Engineer: How does an antibody grip a surface where arginines and glutamates crowd together among small alanines? That is the problem on these helices and the adjoining loop of a DUF3293 domain-containing protein from an unclassified Thioalkalivibrio.

The target is: MLLRIGQRDPRLEAAVQAQGVKQASLLTAWNPRSDPLPEPENRARQARLERELAQAGWRCWPTVHRDPAGRWADEPGCCVLGMGAAELDTWMVGFDQNAAVVIEPPGTPRLVWHPALRSAG

The starting Fv is: VH: EVQLVESGGGLVQPKGSLKLSCAASGFTFSGGFMNWVRQAPGKGLEWVARILVLRDTSVTYYADSVKDRFTISRDDSQSMLYLQMNNLKTEDTAMYYCVRLGLEYWGQGTSVTVSS VL: DIQMTQSPASLSASVGETVTITCRASGNINKNLAWFQQKQGKSPQLLVYNTNKLQDGVPSRFSGSGSGTQYSLKINSLQPEDFGSYYCQHSSIKSMTFGGGTKLEIK

Predicted structure:
Amino acid sequence: MLLRIGQRDPRLEAAVQAQGVKQASLLTAWNPRSDPLPEPENRARQARLERELAQAGWRCWPTVHRDPAGRWADEPGCCVLGMGAAELDTWMVGFDQNAAVVIEPPGTPRLVWHPALRSAG
Amino acid sequence: EVQLVESGGGLVQPKGSLKLSCAASGFTFSGGFMNWVRQAPGKGLEWVARILVLRDTSVTYYADSVKDRFTISRDDSQSMLYLQMNNLKTEDTAMYYCVRLGLEYWGQGTSVTVSS
Amino acid sequence: DIQMTQSPASLSASVGETVTITCRASGNINKNLAWFQQKQGKSPQLLVYNTNKLQDGVPSRFSGSGSGTQYSLKINSLQPEDFGSYYCQHSSIKSMTFGGGTKLEIK
């Protein structure tokens, strides 16, 4: 499923609600810290993320993430069912990702920054 | 190359305590999620505990059989995973493996024998 | 808590044969099931995750299948290096469960 980051997607919102969960997260292992890596290394990182999410008990759907502003190329990712902001920090730290997205239908998806990038209060 | 090396096993009496260590190398440990898995002699595999990394906070889970007796912890500055085992029972006798969350990398194990 | 029942507990087969090992969950596990191989005196090794995805380096003669509560590992054309113990495994958010194991021995 191709998702435009930062925009509502009625298909995704309906699918998440149909699973009986109140939230989901969009997460990727691609290009840690926004630093480009060779495609084979990115694929290995994404496979590791998917495997580790499953081993932690999360159910995931494959996604493709698009920047609507065109600032970066499409990235493979995961929609992680039931995952909210509290759990997401762990996975961003574990995979060295600057940001991820929380979806709480209905509503605009919320950007969540890596803990190290958050401004103090 | 990913390496996980367990240590600290040994012979201990029931109700005793023991702390296992696991030295990790070949990957960025601060971003790694870790498990302990054990195997009693001649028996199958049993998951013991999981720790997920967070900068200042750890998220931990335990098997019911060890809850409140075992504590999983980590020291990211030294790339070390630990398992503190208290109030040991004979049924805790096993080989203890340090394992990355995805279960693709296992240590060689350290042996714990709980015997009176 | 999900219980995993693995069968058979032991199996004898010859090189070149095809064998199937099964794993039943006490409830729907949504294809969250992995298979491991353990050779005597060695640590377990991941073969298959998410029911049917082969870990890198695992020969294509291994295949996994299943859905709901019923899952299988099939090994086509057994090789000498395939003998050992096999375990299925499921994870939930708070726990991880292994099947009881299947010892695969040379006939």

Analyst: Burying charged groups costs them their water, so they need partners, while alanines call for a close fit. Every structure and binding outcome here is computed, not measured. Numbering runs sequentially along each chain, and the starting Fv is our first reference.

Engineer: Take heavy F33A with light I93P. Heavy Phe33 rests against target Thr90 and Trp91, and light Ile93 against target Gly57 and Trp58.

Analyst: This mutant is predicted to bind far worse, with no reliable placement on the target. Trimming two hydrophobic contacts at once may explain it, but their effects can't be separated.

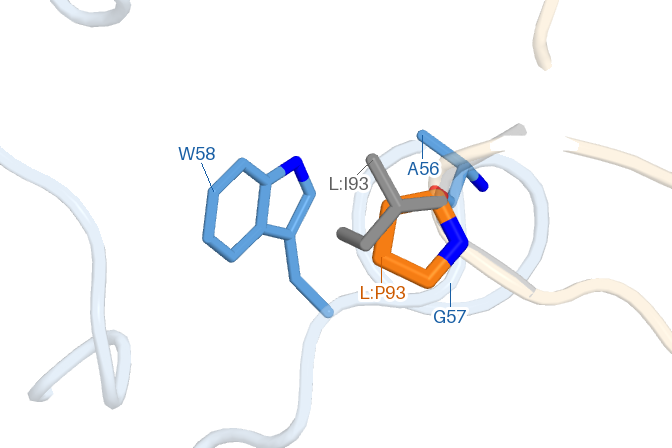
Light I93P beside target Ala56, Gly57 and Trp58, with the old side chain gray, the new one orange and target residues blue. Each close-up shows one of several predicted models, with close polar atoms joined by dashes; only those that persist from model to model count as bonds in the text.

Engineer: What about heavy V53I with heavy L103K? Val53 grazes target Thr90, and Leu103 lies against target Gln55.

Analyst: Expect that to hurt badly. The binding geometry becomes uncertain. Lysine brings a positive charge near target Arg48 and Arg51, a plausible cost, though the larger isoleucine could contribute.

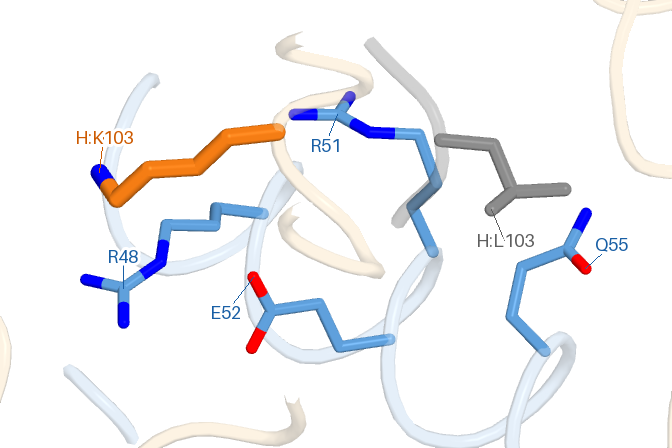
Heavy L103K overlaid on the reference pose, near target Arg48, Arg51, Glu52 and Gln55.

Engineer: And light S91H with light I93S? Ser91 nestles against target Gln55, hydrogen bonding to its side chain and backbone, while Ile93 covers target Gly57 and Trp58.

Analyst: Much worse binding is predicted, and no dependable complex emerges. Histidine may be too large for the serine's space, while serine at 93 offers little nonpolar surface.

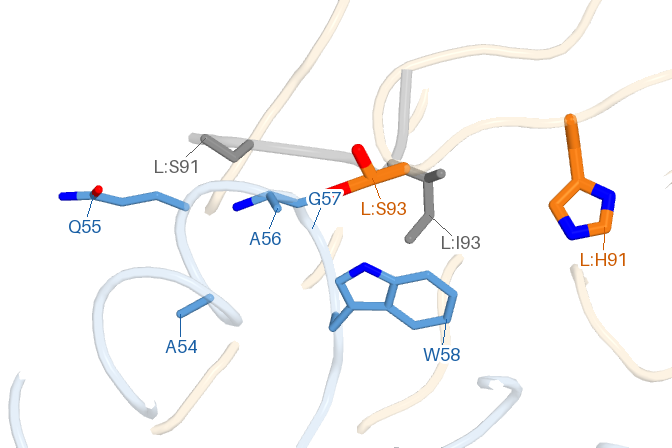
Light I93S and S91H around target Gln55, Gly57 and Trp58.

Engineer: Suppose heavy L103G accompanies light I93P, replacing the leucine on target Gln55 and the isoleucine on target Gly57 and Trp58?

Analyst: The pair is expected to hurt severely, leaving the pose unresolved. Glycine removes a side chain and proline constrains the backbone, so both loops may lose their fit.

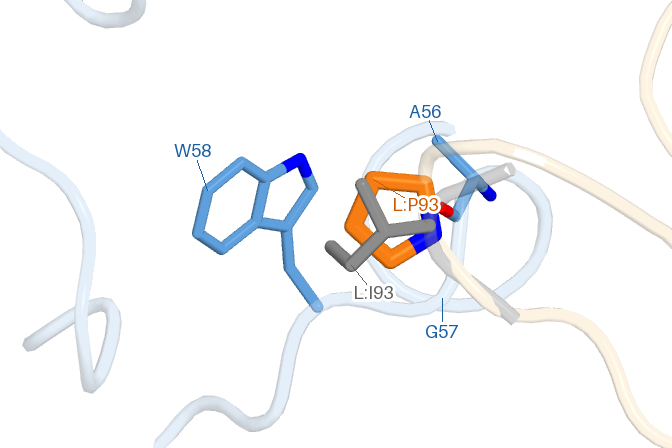
Light I93P next to target Ala56, Gly57 and Trp58.

Engineer: Consider light N50V with light S92Y. Asn50 only brushes target Glu50 and Ala54, and Ser92 target Ala56 and Gly57.

Analyst: Predicted binding is about the same, so the reference stays. Val50 skims Ala54, and Tyr92 adds little contact despite its size, suggesting a position at the rim. Light Lys53 gains a salt bridge to target Glu50 without evident net benefit.

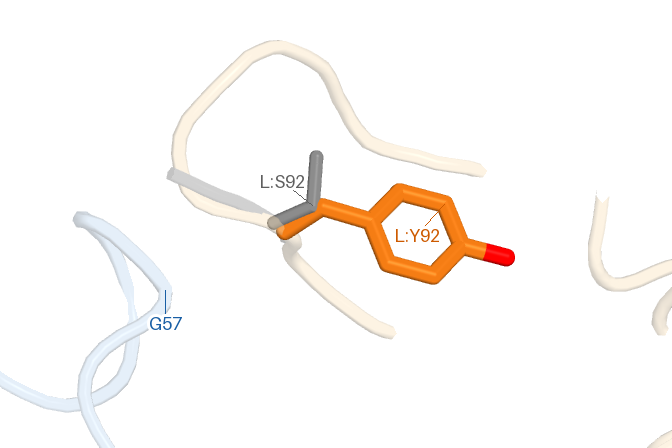
Light S92Y near target Gly57.

Engineer: How about heavy S30R with light S91P? Heavy Ser30 just reaches target Val93, and light Ser91 has those hydrogen bonds to target Gln55.

Analyst: They are expected to make little difference, and neither is kept. Heavy Arg30 merely brushes target Val93 and Gly94. Light Pro91 loses both bonds but stays against Gln55, so a compact shape may matter more there than the hydroxyl.

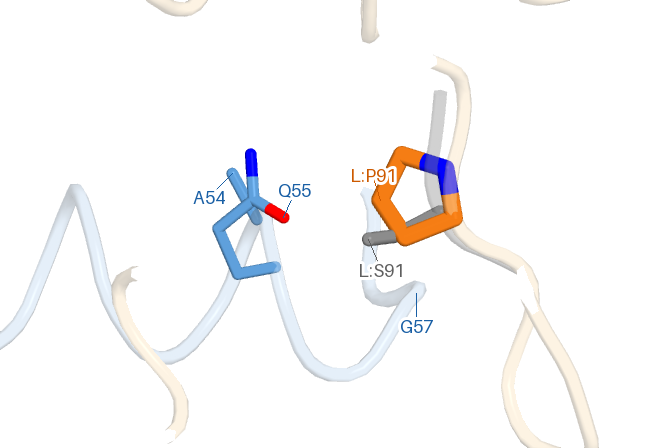
Light S91P beside target Ala54, Gln55 and Gly57.

Engineer: What of heavy G31Y with heavy G102W? Gly31 lightly touches target Val93 and Gly94, and Gly102 target Arg51, Glu52 and Gln55.

Analyst: The mutant is predicted to bind far worse and has no trustworthy pose. A glycine with few contacts needn't have spare room. At 102, the backbone may run too close to the target helix for a ring.

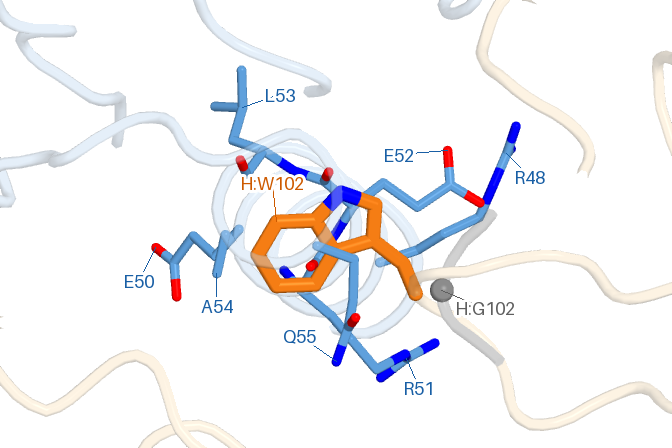
Heavy G102W overlaid on the reference pose, by target Arg51, Glu52 and Gln55.

Engineer: Take heavy L54M with light S91M. Heavy Leu54 grazes target Thr90, and light Ser91 is bonded to target Gln55.

Analyst: Together they are expected to hurt greatly, and where the antibody sits becomes unclear. Crowding at light 91 would fit the histidine and proline results, though heavy Met54 isn't cleared.

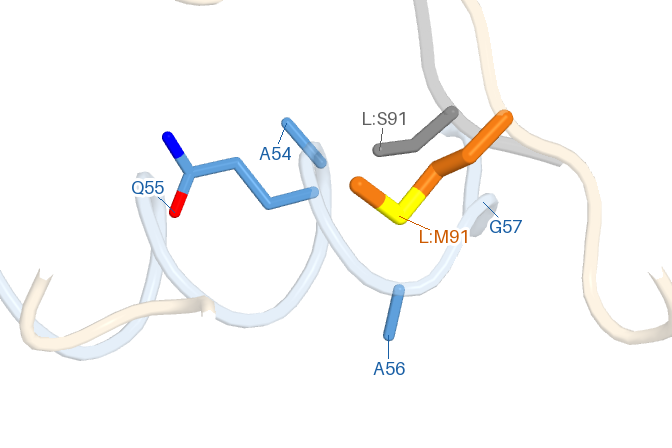
Light S91M near target Ala54, Gln55, Ala56 and Gly57.

Engineer: And heavy G102R with light I93V? The glycine skirts target Arg51, Glu52 and Gln55, and the isoleucine meets target Gly57 and Trp58.

Analyst: The prediction is much worse binding, without a credible arrangement. Arginine could in principle pair with Glu52, but it probably lacks room and would neighbor Arg51. Valine's shorter reach may also count.

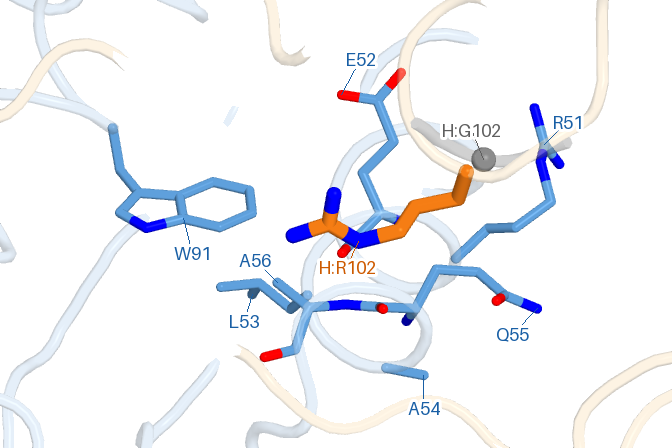
Heavy G102R overlaid on the reference pose, among target Arg51, Glu52, Gln55 and Trp91.

Engineer: What about heavy R50K with light N30Y? Heavy Arg50 hydrogen bonds to the backbone of target Gln55, and light Asn30 makes faint contact with target Arg59.

Analyst: This one is predicted to bind better and becomes the reference. Light Tyr30 lies against Arg59, as aromatic rings often do, while heavy Lys50 only brushes target Gln55 and Ala56. The heavy chain also resettles. Its Gly102 backbone bonds to target Arg51, and its Leu103 meets target Arg48 and Glu52. Heavy Phe33 leaves target Thr90 and Trp91, and heavy Arg100 escapes the like charge of target Arg48. That repositioning may matter more than either new side chain.

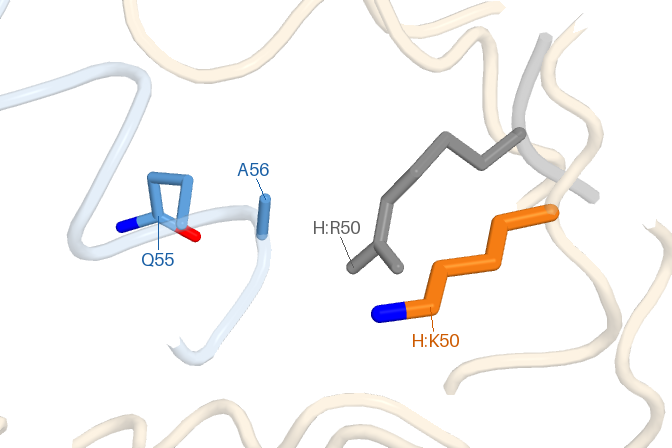
Heavy R50K beside target Gln55 and Ala56.

Engineer: From there, light N32Q with light M96H? Asn32 sits against target Ala54 and bonds to its backbone, while Met96 grazes target Gln55.

Analyst: The pair is expected to help, and both carry forward. Light Gln32 bonds to the backbone of target Trp58 and leans on target Arg59, plausibly thanks to its extra length. Light His96 remains marginal. Heavy Lys50 gains a bond to the target Ala56 backbone, and the heavy Val53 backbone gains one to target Thr90. Heavy Leu52 and Leu54 come off Thr90, with Leu54 moving to target Glu87. Light Ser91 loses its bond to the target Gln55 backbone. Neither substitution can be credited alone.

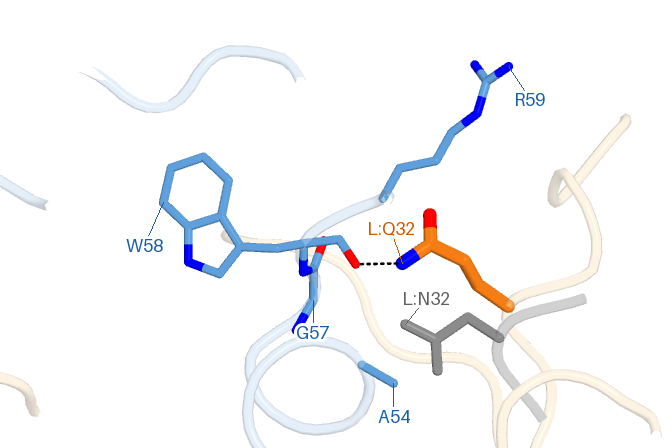
Light N32Q with target Ala54, Gly57, Trp58 and Arg59.

Engineer: Then light S91M with light S92N? Ser91 still abuts target Gln55, and Ser92 skims target Ala56 and Gly57.

Analyst: Binding is predicted to be far worse, with no settled pose. Position 92 accepted tyrosine earlier, so suspicion falls mainly on the bulk of Met91.

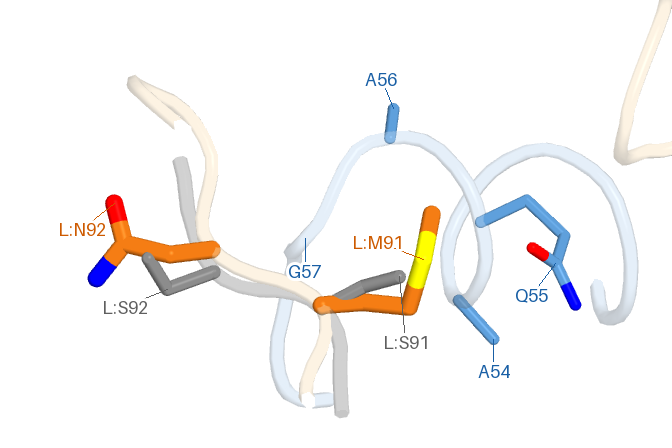
Light S91M and S92N along target Ala54, Gln55, Ala56 and Gly57.

Engineer: Consider heavy R55I with light A34L. Heavy Arg55 lies on target Ala86 and forms a salt bridge with target Asp89, though close to the like charge of target Arg118. Light Ala34 just touches target Gln55.

Analyst: These are expected to hurt substantially. Heavy Ile55 contacts target Asp89 and Pro115 but cannot pair with the charge, and light Leu34 presses against target Gln55. Heavy Gly102 gains a backbone bond to that glutamine, and light Tyr49 meets target Glu50 and Ala54. However, the heavy Val53 and light Gln32 hydrogen bonds disappear, as does heavy Leu54's contact with target Glu87. The added nonpolar contact apparently doesn't repay those losses.

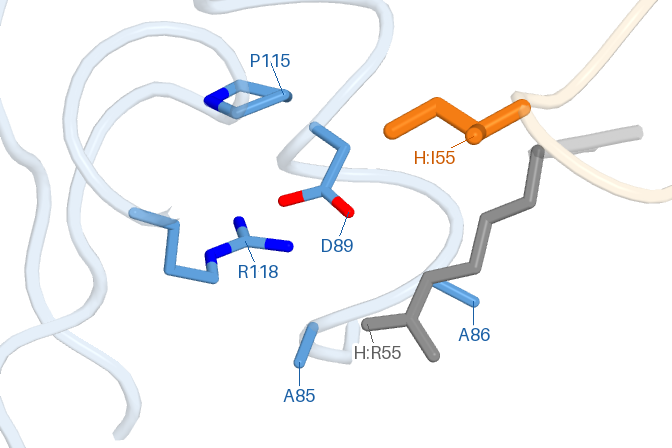
Heavy R55I near target Ala86, Asp89, Pro115 and Arg118.

Engineer: How about light Q32L with light I93M? Gln32 bonds to the target Trp58 backbone and touches target Arg59, and Ile93 covers target Gly57 and Trp58.

Analyst: Far worse binding is predicted, and the pose is in doubt. Leucine's side chain cannot hydrogen bond, and flexible methionine may not reproduce isoleucine's branched shape.

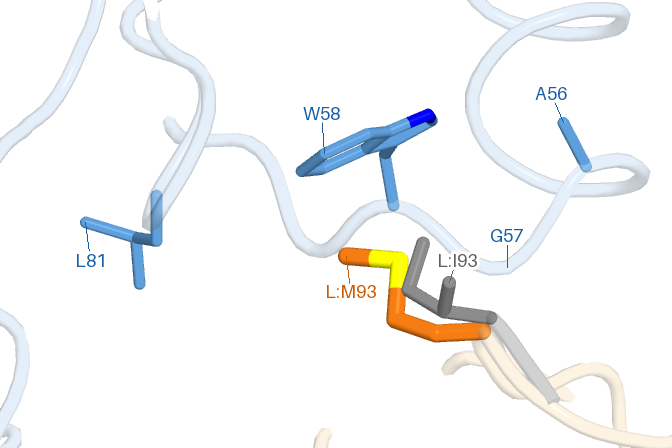
Light I93M overlaid on the reference pose, by target Ala56, Gly57, Trp58 and Leu81.

Engineer: And light Q32D with light S91Q, replacing the glutamine at target Trp58 and Arg59 and the serine at target Gln55?

Analyst: That is expected to hurt a great deal, and no convincing complex forms. Aspartate might attract Arg59, but it is shorter and cannot donate a hydrogen bond. Glutamine may also overfill position 91.

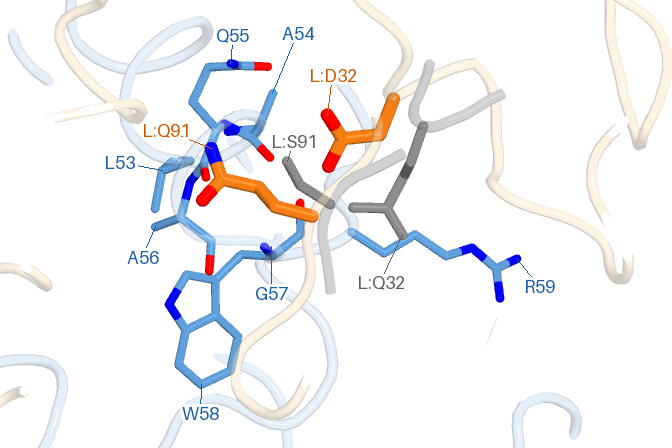
Light Q32D and S91Q overlaid on the reference pose, near target Gln55, Trp58 and Arg59.

Engineer: What of heavy L101F with heavy G102I? Leu101 now only brushes target Gln55, and the Gly102 backbone bonds to target Arg51.

Analyst: The mutant is predicted to bind much worse, and its placement is unreliable. Like tryptophan and arginine, isoleucine may block the close backbone approach at 102, although phenylalanine could add crowding.

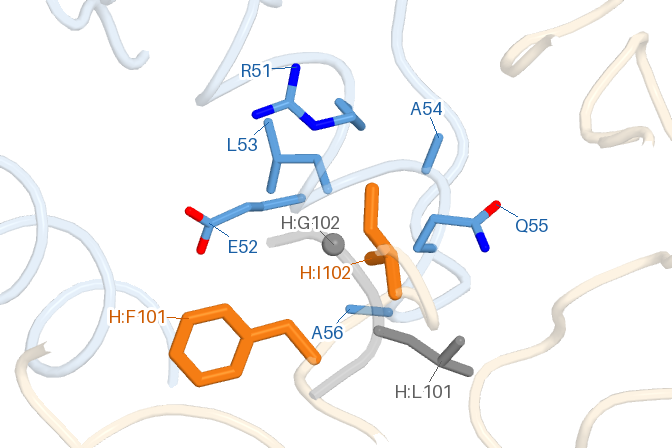
Heavy G102I and L101F overlaid on the reference pose, by target Arg51, Glu52 and Gln55.

Engineer: Take heavy F33M with light Y30N. Heavy Phe33 now rests on target Ala56, and light Tyr30 on target Arg59.

Analyst: Better binding is predicted, making this the reference. Heavy Met33 and the restored light Asn30 keep those same partners, so the tyrosine appears dispensable. Heavy Lys50 loses its bond to the target Ala56 backbone, and light Gln32 its bond to the target Trp58 backbone, though it has one to the target Gly57 backbone. The contacts don't explain the gain.

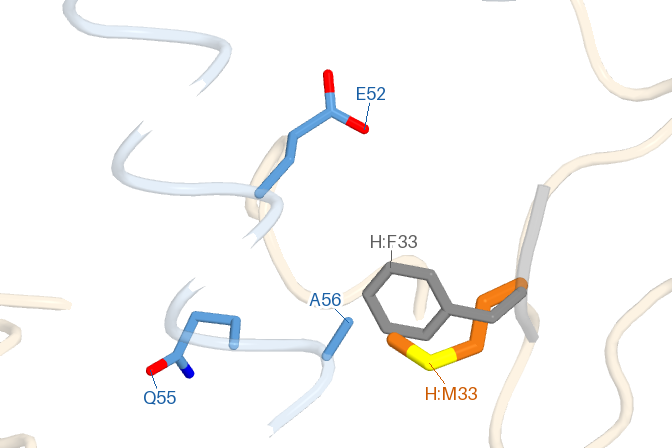
Heavy F33M beside target Glu52, Gln55 and Ala56.

Engineer: Which design comes out best overall?

Analyst: That one, carrying heavy F33M and R50K with light N32Q and M96H. It is predicted to bind far better than the start, with a confidently modelled interface.

Its sequence is: VH: EVQLVESGGGLVQPKGSLKLSCAASGFTFSGGMMNWVRQAPGKGLEWVAKILVLRDTSVTYYADSVKDRFTISRDDSQSMLYLQMNNLKTEDTAMYYCVRLGLEYWGQGTSVTVSS VL: DIQMTQSPASLSASVGETVTITCRASGNINKQLAWFQQKQGKSPQLLVYNTNKLQDGVPSRFSGSGSGTQYSLKINSLQPEDFGSYYCQHSSIKSHTFGGGTKLEIK

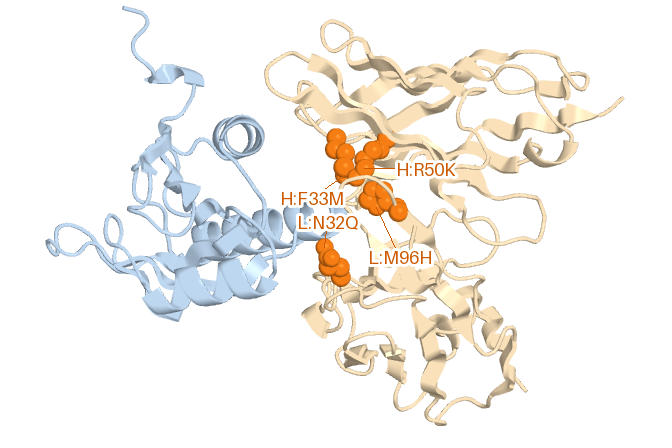
The final complex, with the target pale blue, the antibody pale orange and side chains that differ from the start as orange spheres.

Engineer: So what does this target want from a binder?

Analyst: The predictions favor a close fit along the helix from target Arg48 to Ala56. That means glycine at heavy 102 bonding to target Arg51, leucine at heavy 103 against target Arg48 and Glu52, and methionine at heavy 33 on target Ala56. Light Leu46, Tyr49 and Gln55 surround target Arg51, while target Gln55 takes a hydrogen bond from light Gln89 and a compact neighbor at light 91.

On the target's loop, they favor isoleucine at light 93 over Gly57 and Trp58, and glutamine at light 32 reaching the backbone. Two salt bridges complete the interface, heavy Arg100 to target Glu52 and heavy Arg55 to target Asp89, with heavy Val53 and Leu54 also holding that second helix.

They disfavor bulk at heavy 102 or light 91, replacing heavy Leu103 or light Ile93, and giving up the polar partners at heavy 55 and light 32. Since every substitution comes paired with another, these preferences remain inferences, firmest where several different replacements agree.